Designing a minibinder for an Actinomycetes DUF115 domain-containing protein

Target sequence: MEVNDFYWYSRQITDQLAPKISPKYRPIVLASGGAGAWDLAIPILVGALSKEDVVITTAEKDALRELMEFRREPLTYLEQIRTSD

Starting binder sequence: DDEEDLSEEEQAILELFRKLVEFENGDEADESDVKELVKIAKKNPDLATIVDILPDMAEFGMQVKSLIKALKALIKANGLDRVYKVVDKEELQ

Co-folded model of the target and the binder:
Amino acid sequence: MEVNDFYWYSRQITDQLAPKISPKYRPIVLASGGAGAWDLAIPILVGALSKEDVVITTAEKDALRELMEFRREPLTYLEQIRTSD
Amino acid sequence: DDEEDLSEEEQAILELFRKLVEFENGDEADESDVKELVKIAKKNPDLATIVDILPDMAEFGMQVKSLIKALKALIKANGLDRVYKVVDKEELQ
């Protein structure tokens, strides 16, 4: 994955999943992404999905995993996220 | 320094940023100072969201560098232009 792909996929998955997290986390995720700081937005989004027990698809979780691995972020919270399929 | 006209709440946010930078540089964090700065910043309801999320970000295992960038992004998103100018200048040093 190249840096431009990271920005593109981060924006796509954030637009798709941010509506599913609460107002506690959504403003910071959107603010970070709007500033181009996807390296911040993605870990916060993953943490929020895990803390709030938001169920996502396997494809969505795999997309988040690839983004987290690109940034070398811990996968602890990501792996706790439950999938619907 | 562009700090002269900052409100008490804006100054508290700037000091939180500086505390994170000090922690990244290996200094010990003083929990009582951080708690007092959070209390002051919450006097402005628009800033309460910023300071309420910081403990969760640390719990998520985010690096201190990431917390610094997140706080900077929140400062910009909330229209704290004078604070942003100072933190942006300090980050480039």

The target site is largely helical, with a nonpolar surface formed by Tyr25, Ile28, Leu40, Pro43 and Ile44, and charged residues including Lys24, Asp39, Lys51 and Glu73. The binder meets it with its third and fourth helices and the loop between them. All structures and binding effects here are computed, not measured. Substitutions are always in the binder, and each mutant is compared with the running best, initially the starting design.

Briefly, what does Met62Gln do to binding?

Prediction: It impairs it. Met62, in the binder's loop, rests against target Pro43 and Ile44, whereas the mutant cannot be placed reliably on the target. A polar amide probably suits this nonpolar patch poorly. Met62 stays.

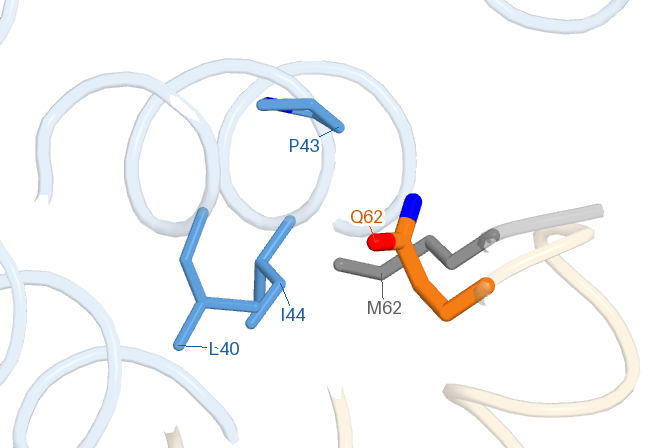
Met62Gln beside target Leu40, Pro43 and Ile44, with the old side chain gray, the new one orange and target residues blue. Here and below, any dashes link polar atoms that lie close in one sampled model; the description keeps to bonds found in a majority of the models.

What would you expect from Gln11Arg/Ser32Ala/Phe60Met/Lys69Leu?

Prediction: Likely weaker binding, with an uncertain binding arrangement. Binder Gln11 and Ser32 have no steady target contacts, but Phe60 lies against target Tyr25, Gly47, Lys51 and Tyr77, and Lys69 pairs with target Asp39. The substitutions come together, so none can be singled out. All are dropped.

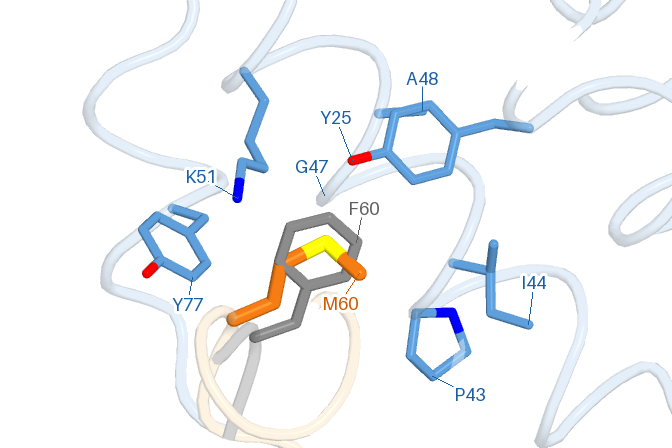
Phe60Met among target residues including Tyr25, Gly47, Lys51 and Tyr77.

Does Glu59Leu undermine what the running best does well?

Prediction: Yes, binding weakens, and the mutant finds no dependable position. Glu59, in binder helix 3, forms a salt bridge with target Lys51 and hydrogen bonds with target Tyr77. Leucine's side chain can do neither, which likely explains the loss. Glu59 stays.

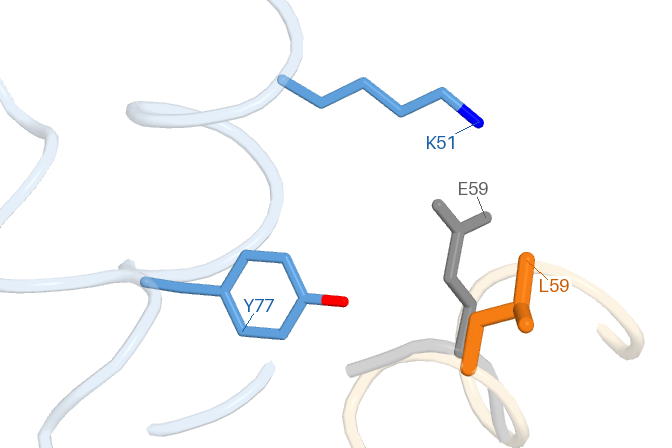
Glu59Leu near target Lys51 and Tyr77.

With Phe60Trp, is binding tightened or loosened?

Prediction: Tightened, by the look of it. Like phenylalanine, tryptophan in helix 3 contacts target Tyr25, Gly47 and Tyr77. It gives up Lys51 here but reaches Ile44 and Ala48, while binder Ala70 settles against target Leu40. The larger ring probably fills the space beside the small glycine and alanine more completely. Trp60 joins the running best.

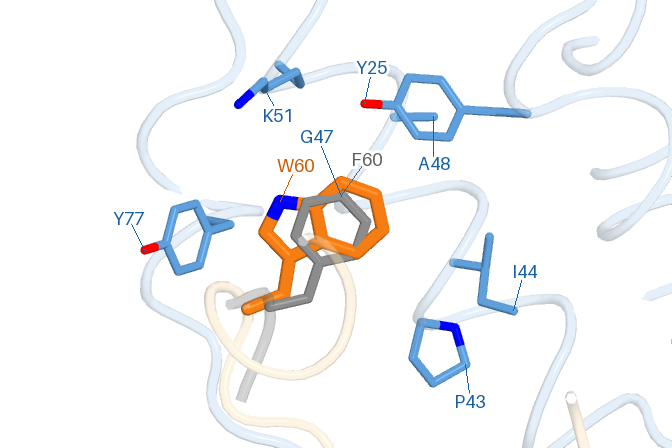
Phe60Trp among target residues including Tyr25, Ile44, Gly47, Ala48 and Tyr77.

Is the effect of Met62Phe on affinity positive, negative or null?

Prediction: Positive. Phenylalanine keeps methionine's contacts with target Pro43 and Ile44 and adds Leu40, while binder Ala70 shifts its contact from target Leu40 to Ile28. A broad nonpolar ring seems to cover this patch better than a flexible chain. Phe62 is carried forward.

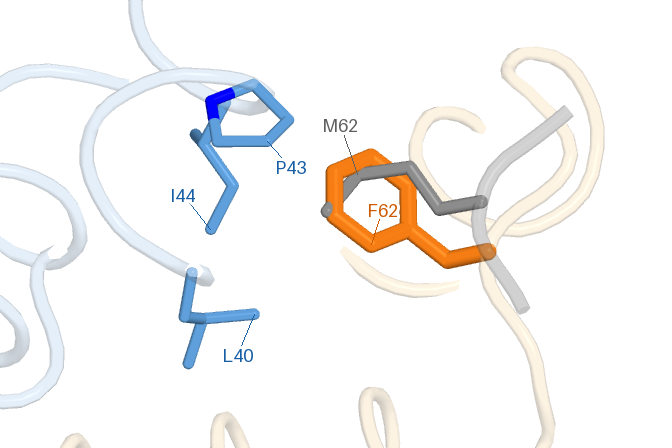
Met62Phe beside target Leu40, Pro43 and Ile44.

Will the target be bound less tightly after Asp1Ser?

Prediction: No, about equally tightly. Neither residue, at the binder's amino terminus, makes steady contact with the target. Asp1 stays.

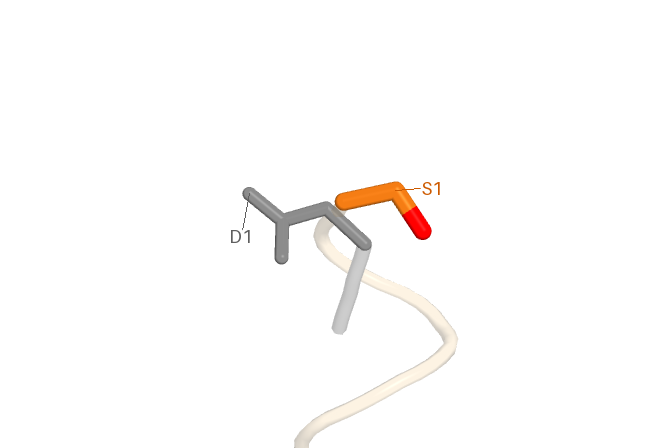
Asp1Ser, with no target residue close enough to draw.

Briefly, what does Asp56Met do to binding?

Prediction: It impairs it severely, leaving the binder's placement uncertain. Asp56, in helix 3, forms a salt bridge with target Lys24 and both touches and hydrogen-bonds to target Tyr25. Methionine lacks the carboxylate that probably anchors this part of the interface. Asp56 stays.

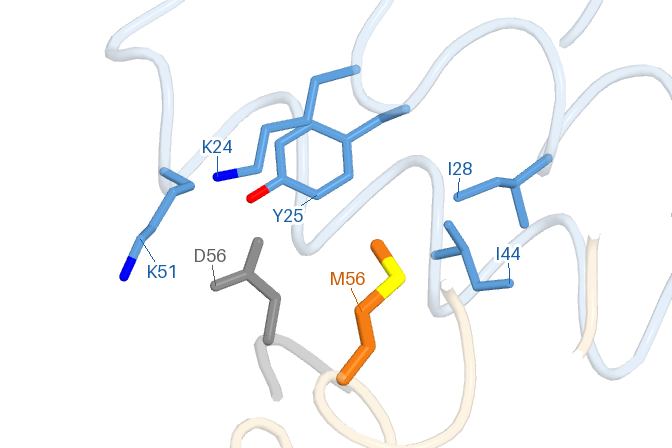
Asp56Met near target residues including Lys24, Tyr25 and Lys51.

What would you expect from Lys69Val?

Prediction: Roughly unchanged binding. Valine in helix 4 gives up lysine's salt bridge with target Asp39 but still touches target Leu40, suggesting that this charge pair contributes little overall. The running best keeps Lys69.

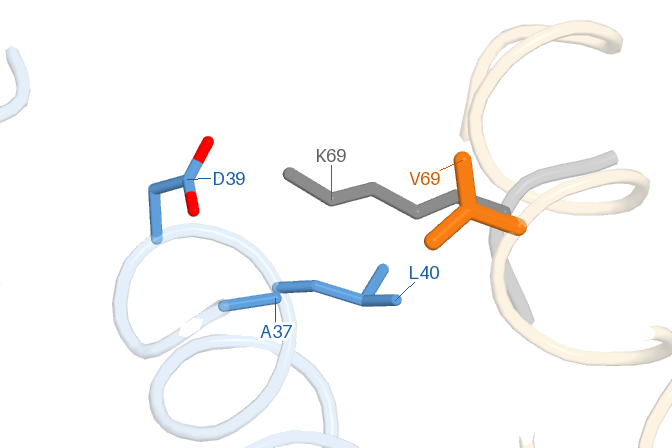
Lys69Val near target Ala37, Asp39 and Leu40.

Does Asp56Met/Trp60Val/Lys69Phe/Leu74Tyr undermine the running best?

Prediction: Yes, heavily, and no reliable complex emerges. The mutant replaces the carboxylate facing target Lys24, the large ring beside Gly47, the lysine paired with Asp39 and the leucine against Ile28. Asp56Met was very damaging alone and may be explanation enough, so the others cannot be judged separately. None is kept.

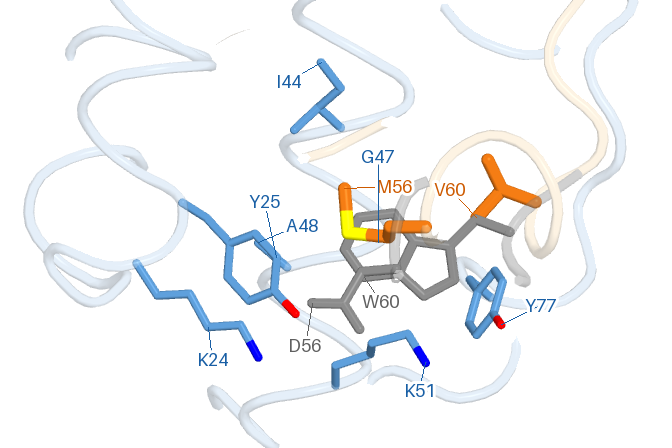
Trp60Val and Asp56Met near target residues including Lys24, Tyr25, Gly47 and Tyr77.

With Ala73Met, is binding tightened or loosened?

Prediction: Tightened, it seems. Binder Ala73, in helix 4, only grazes target Ile28 and Ala31, whereas methionine lies against Ile28, Ser32 and Leu40. Its longer side chain probably fills a gap, outweighing the accompanying loss of the salt bridge between binder Lys69 and target Asp39. Met73 enters the running best.

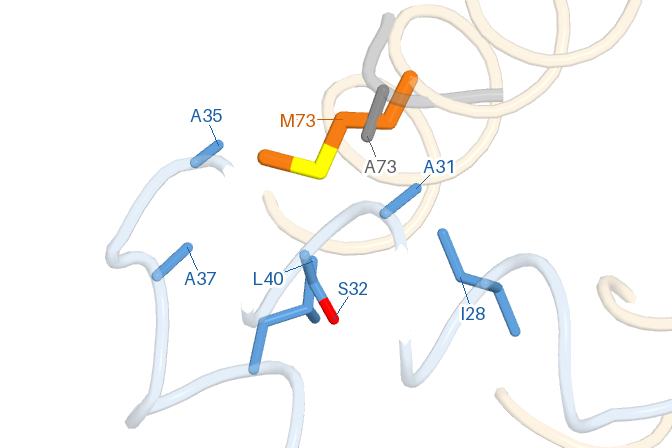
Ala73Met among target residues including Ile28, Ala31, Ser32 and Leu40.

Is the effect of Met57Leu/Ser66Arg/Tyr84Glu/Val87Ile on affinity positive, negative or null?

Prediction: Positive. Leu57 preserves methionine's contact with target Ile44. In helix 4, Ser66 only brushes target Leu40, while Arg66 lies against it and forms a salt bridge with target Glu73. Positions 84 and 87, in helix 5, make no steady target contact before or after.

Elsewhere, binder Lys69 regains target Asp39, Trp60 touches Lys51 and Met73 reaches Ala35, though some contacts with target Pro27 and Ile28 fade. Arg66 is a plausible contributor, but this mutant does not isolate it. All four substitutions are carried forward.

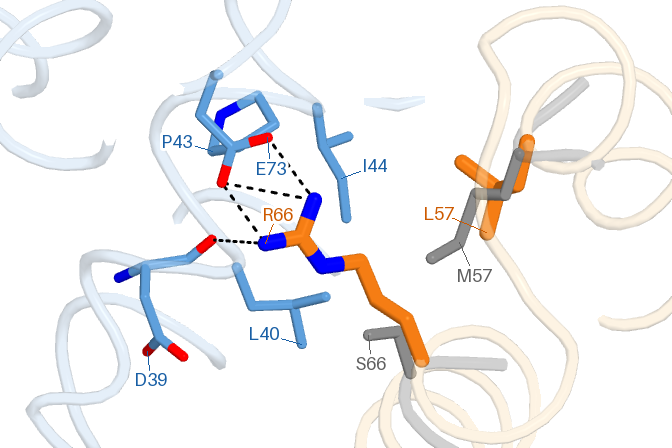
Ser66Arg and Met57Leu near target residues including Leu40, Ile44 and Glu73.

Will the target be bound less tightly after Phe62Tyr?

Prediction: Yes, less tightly. Tyrosine retains the contacts with target Pro43 and Ile44 and adds a hydrogen bond to the Pro43 backbone, while binder Trp60 loses touch with target Lys51. The contacts do not clearly explain the decline, though, as with glutamine, a polar group may be costly on this patch. Phe62 stays.

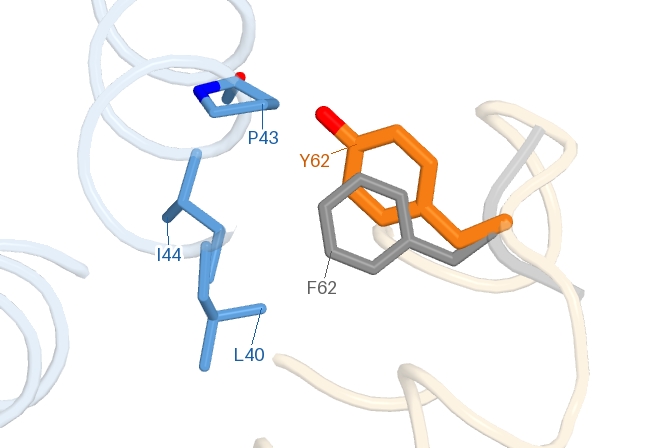
Phe62Tyr beside target Leu40, Pro43 and Ile44.

Briefly, what does Asp2Glu do to binding?

Prediction: It has no clear effect. The substitution preserves charge near the binder's amino terminus, where neither side chain steadily touches the target. Asp2 stays.

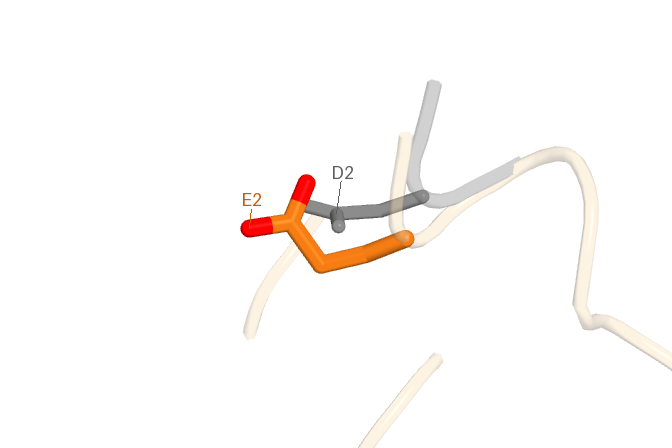
Asp2Glu, with no target residue near enough to show.

What would you expect from Lys69Leu?

Prediction: About the same binding. Like valine, leucine keeps the contact with target Leu40 without pairing with Asp39, again suggesting that the salt bridge is dispensable. Binder Trp60 also loses its contact with target Lys51, at no apparent cost. Lys69 stays.

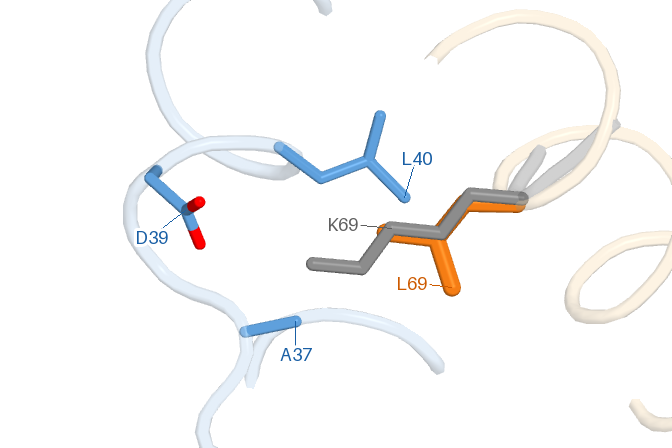
Lys69Leu near target Ala37, Asp39 and Leu40.

Does Ala70His undermine the running best?

Prediction: Yes, greatly. Ala70, in helix 4, lightly touches target Ile28 and Leu40. Histidine presses against Ile28, and binder Met73 loses its own contact with that residue. A bulky, polar ring probably crowds this nonpolar part of the interface. Ala70 stays.

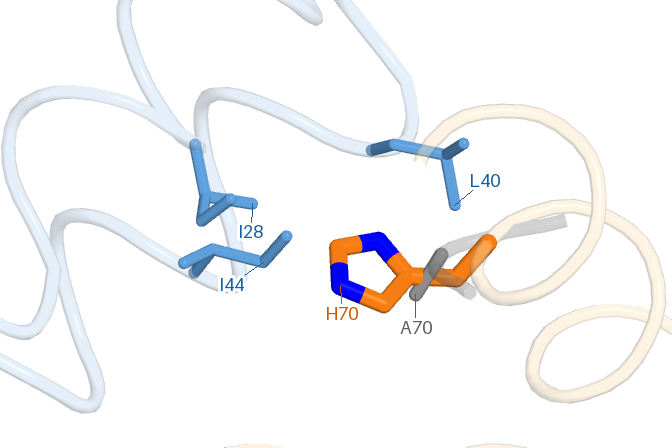
Ala70His near target Ile28, Leu40 and Ile44.

With Ala77Phe, is binding tightened or loosened?

Prediction: Seemingly neither. In binder helix 4, phenylalanine turns alanine's glancing contacts with target Pro27 and Ala31 into fuller ones. Binder Arg66, however, comes close to the like-charged target Arg71, which might offset any gain. Ala77 stays.

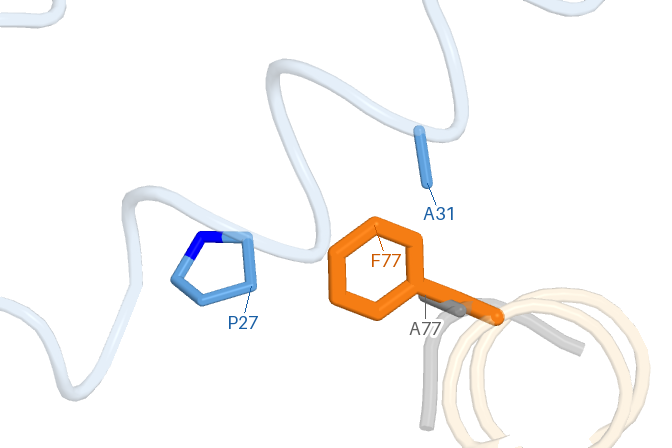
Ala77Phe beside target Pro27 and Ala31.

Is the effect of Arg66His on affinity positive, negative or null?

Prediction: Negative. Histidine only skims target Asp39 and Leu40, losing arginine's firmer Leu40 contact and its salt bridge with target Glu73. Binder Ile53 regains contact with target Ile28, evidently without making up the difference. Arginine's reach and charge both appear useful here, and Arg66 stays.

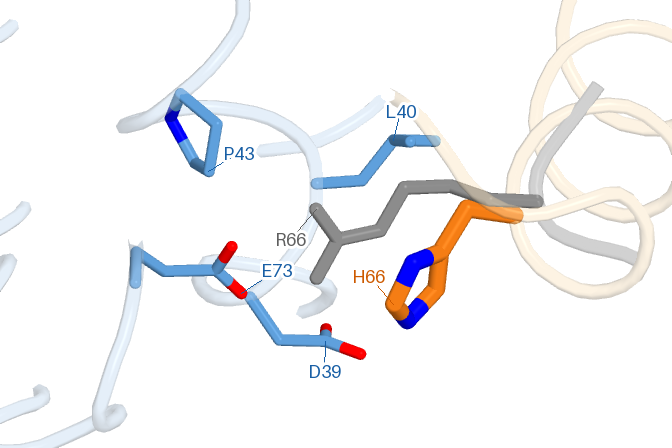
Arg66His near target Asp39, Leu40, Pro43 and Glu73.

The best design overall carries Met57Leu/Phe60Trp/Met62Phe/Ser66Arg/Ala73Met/Tyr84Glu/Val87Ile. It is predicted to bind far better than the start, with a confidently modelled interface.

Final binder sequence: DDEEDLSEEEQAILELFRKLVEFENGDEADESDVKELVKIAKKNPDLATIVDILPDLAEWGFQVKRLIKALKMLIKANGLDRVEKVIDKEELQ

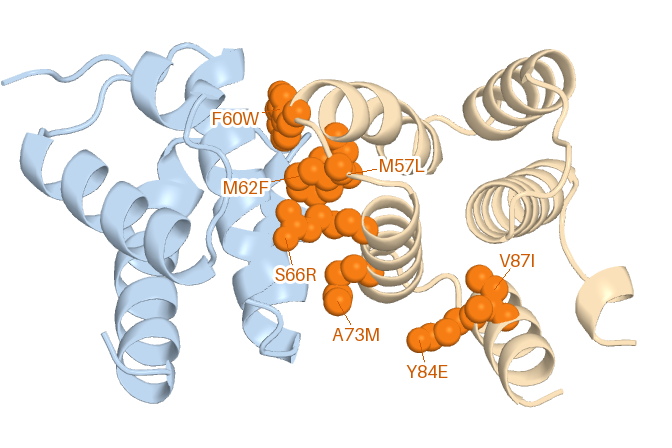
The final complex, with the target pale blue, the binder pale orange and side chains that differ from the start as orange spheres.

For this target, the predictions favor a well-filled nonpolar interface supported by charge pairs. Binder position 60 suits tryptophan, spanning target Tyr25, Ile44, Gly47, Ala48 and Tyr77. Position 62 suits phenylalanine over target Pro43 and Ile44, and position 73 suits methionine reaching target Ile28, Ala31, Ser32, Ala35 and Leu40. Binder Leu57 and Leu74 add contacts with target Ile44 and Ile28, respectively, though neither was varied alone.

The favored charges are binder Asp56 facing target Lys24 and Lys51, Glu59 facing Lys51, and Arg66 facing Glu73. Position 69 accepts lysine, valine or leucine, and extra bulk at 77 brings no predicted gain. The predictions argue against nonpolar replacements for the acids at 56 and 59, polar groups at 62, and histidine at 66 or 70, the latter probably needing a small side chain.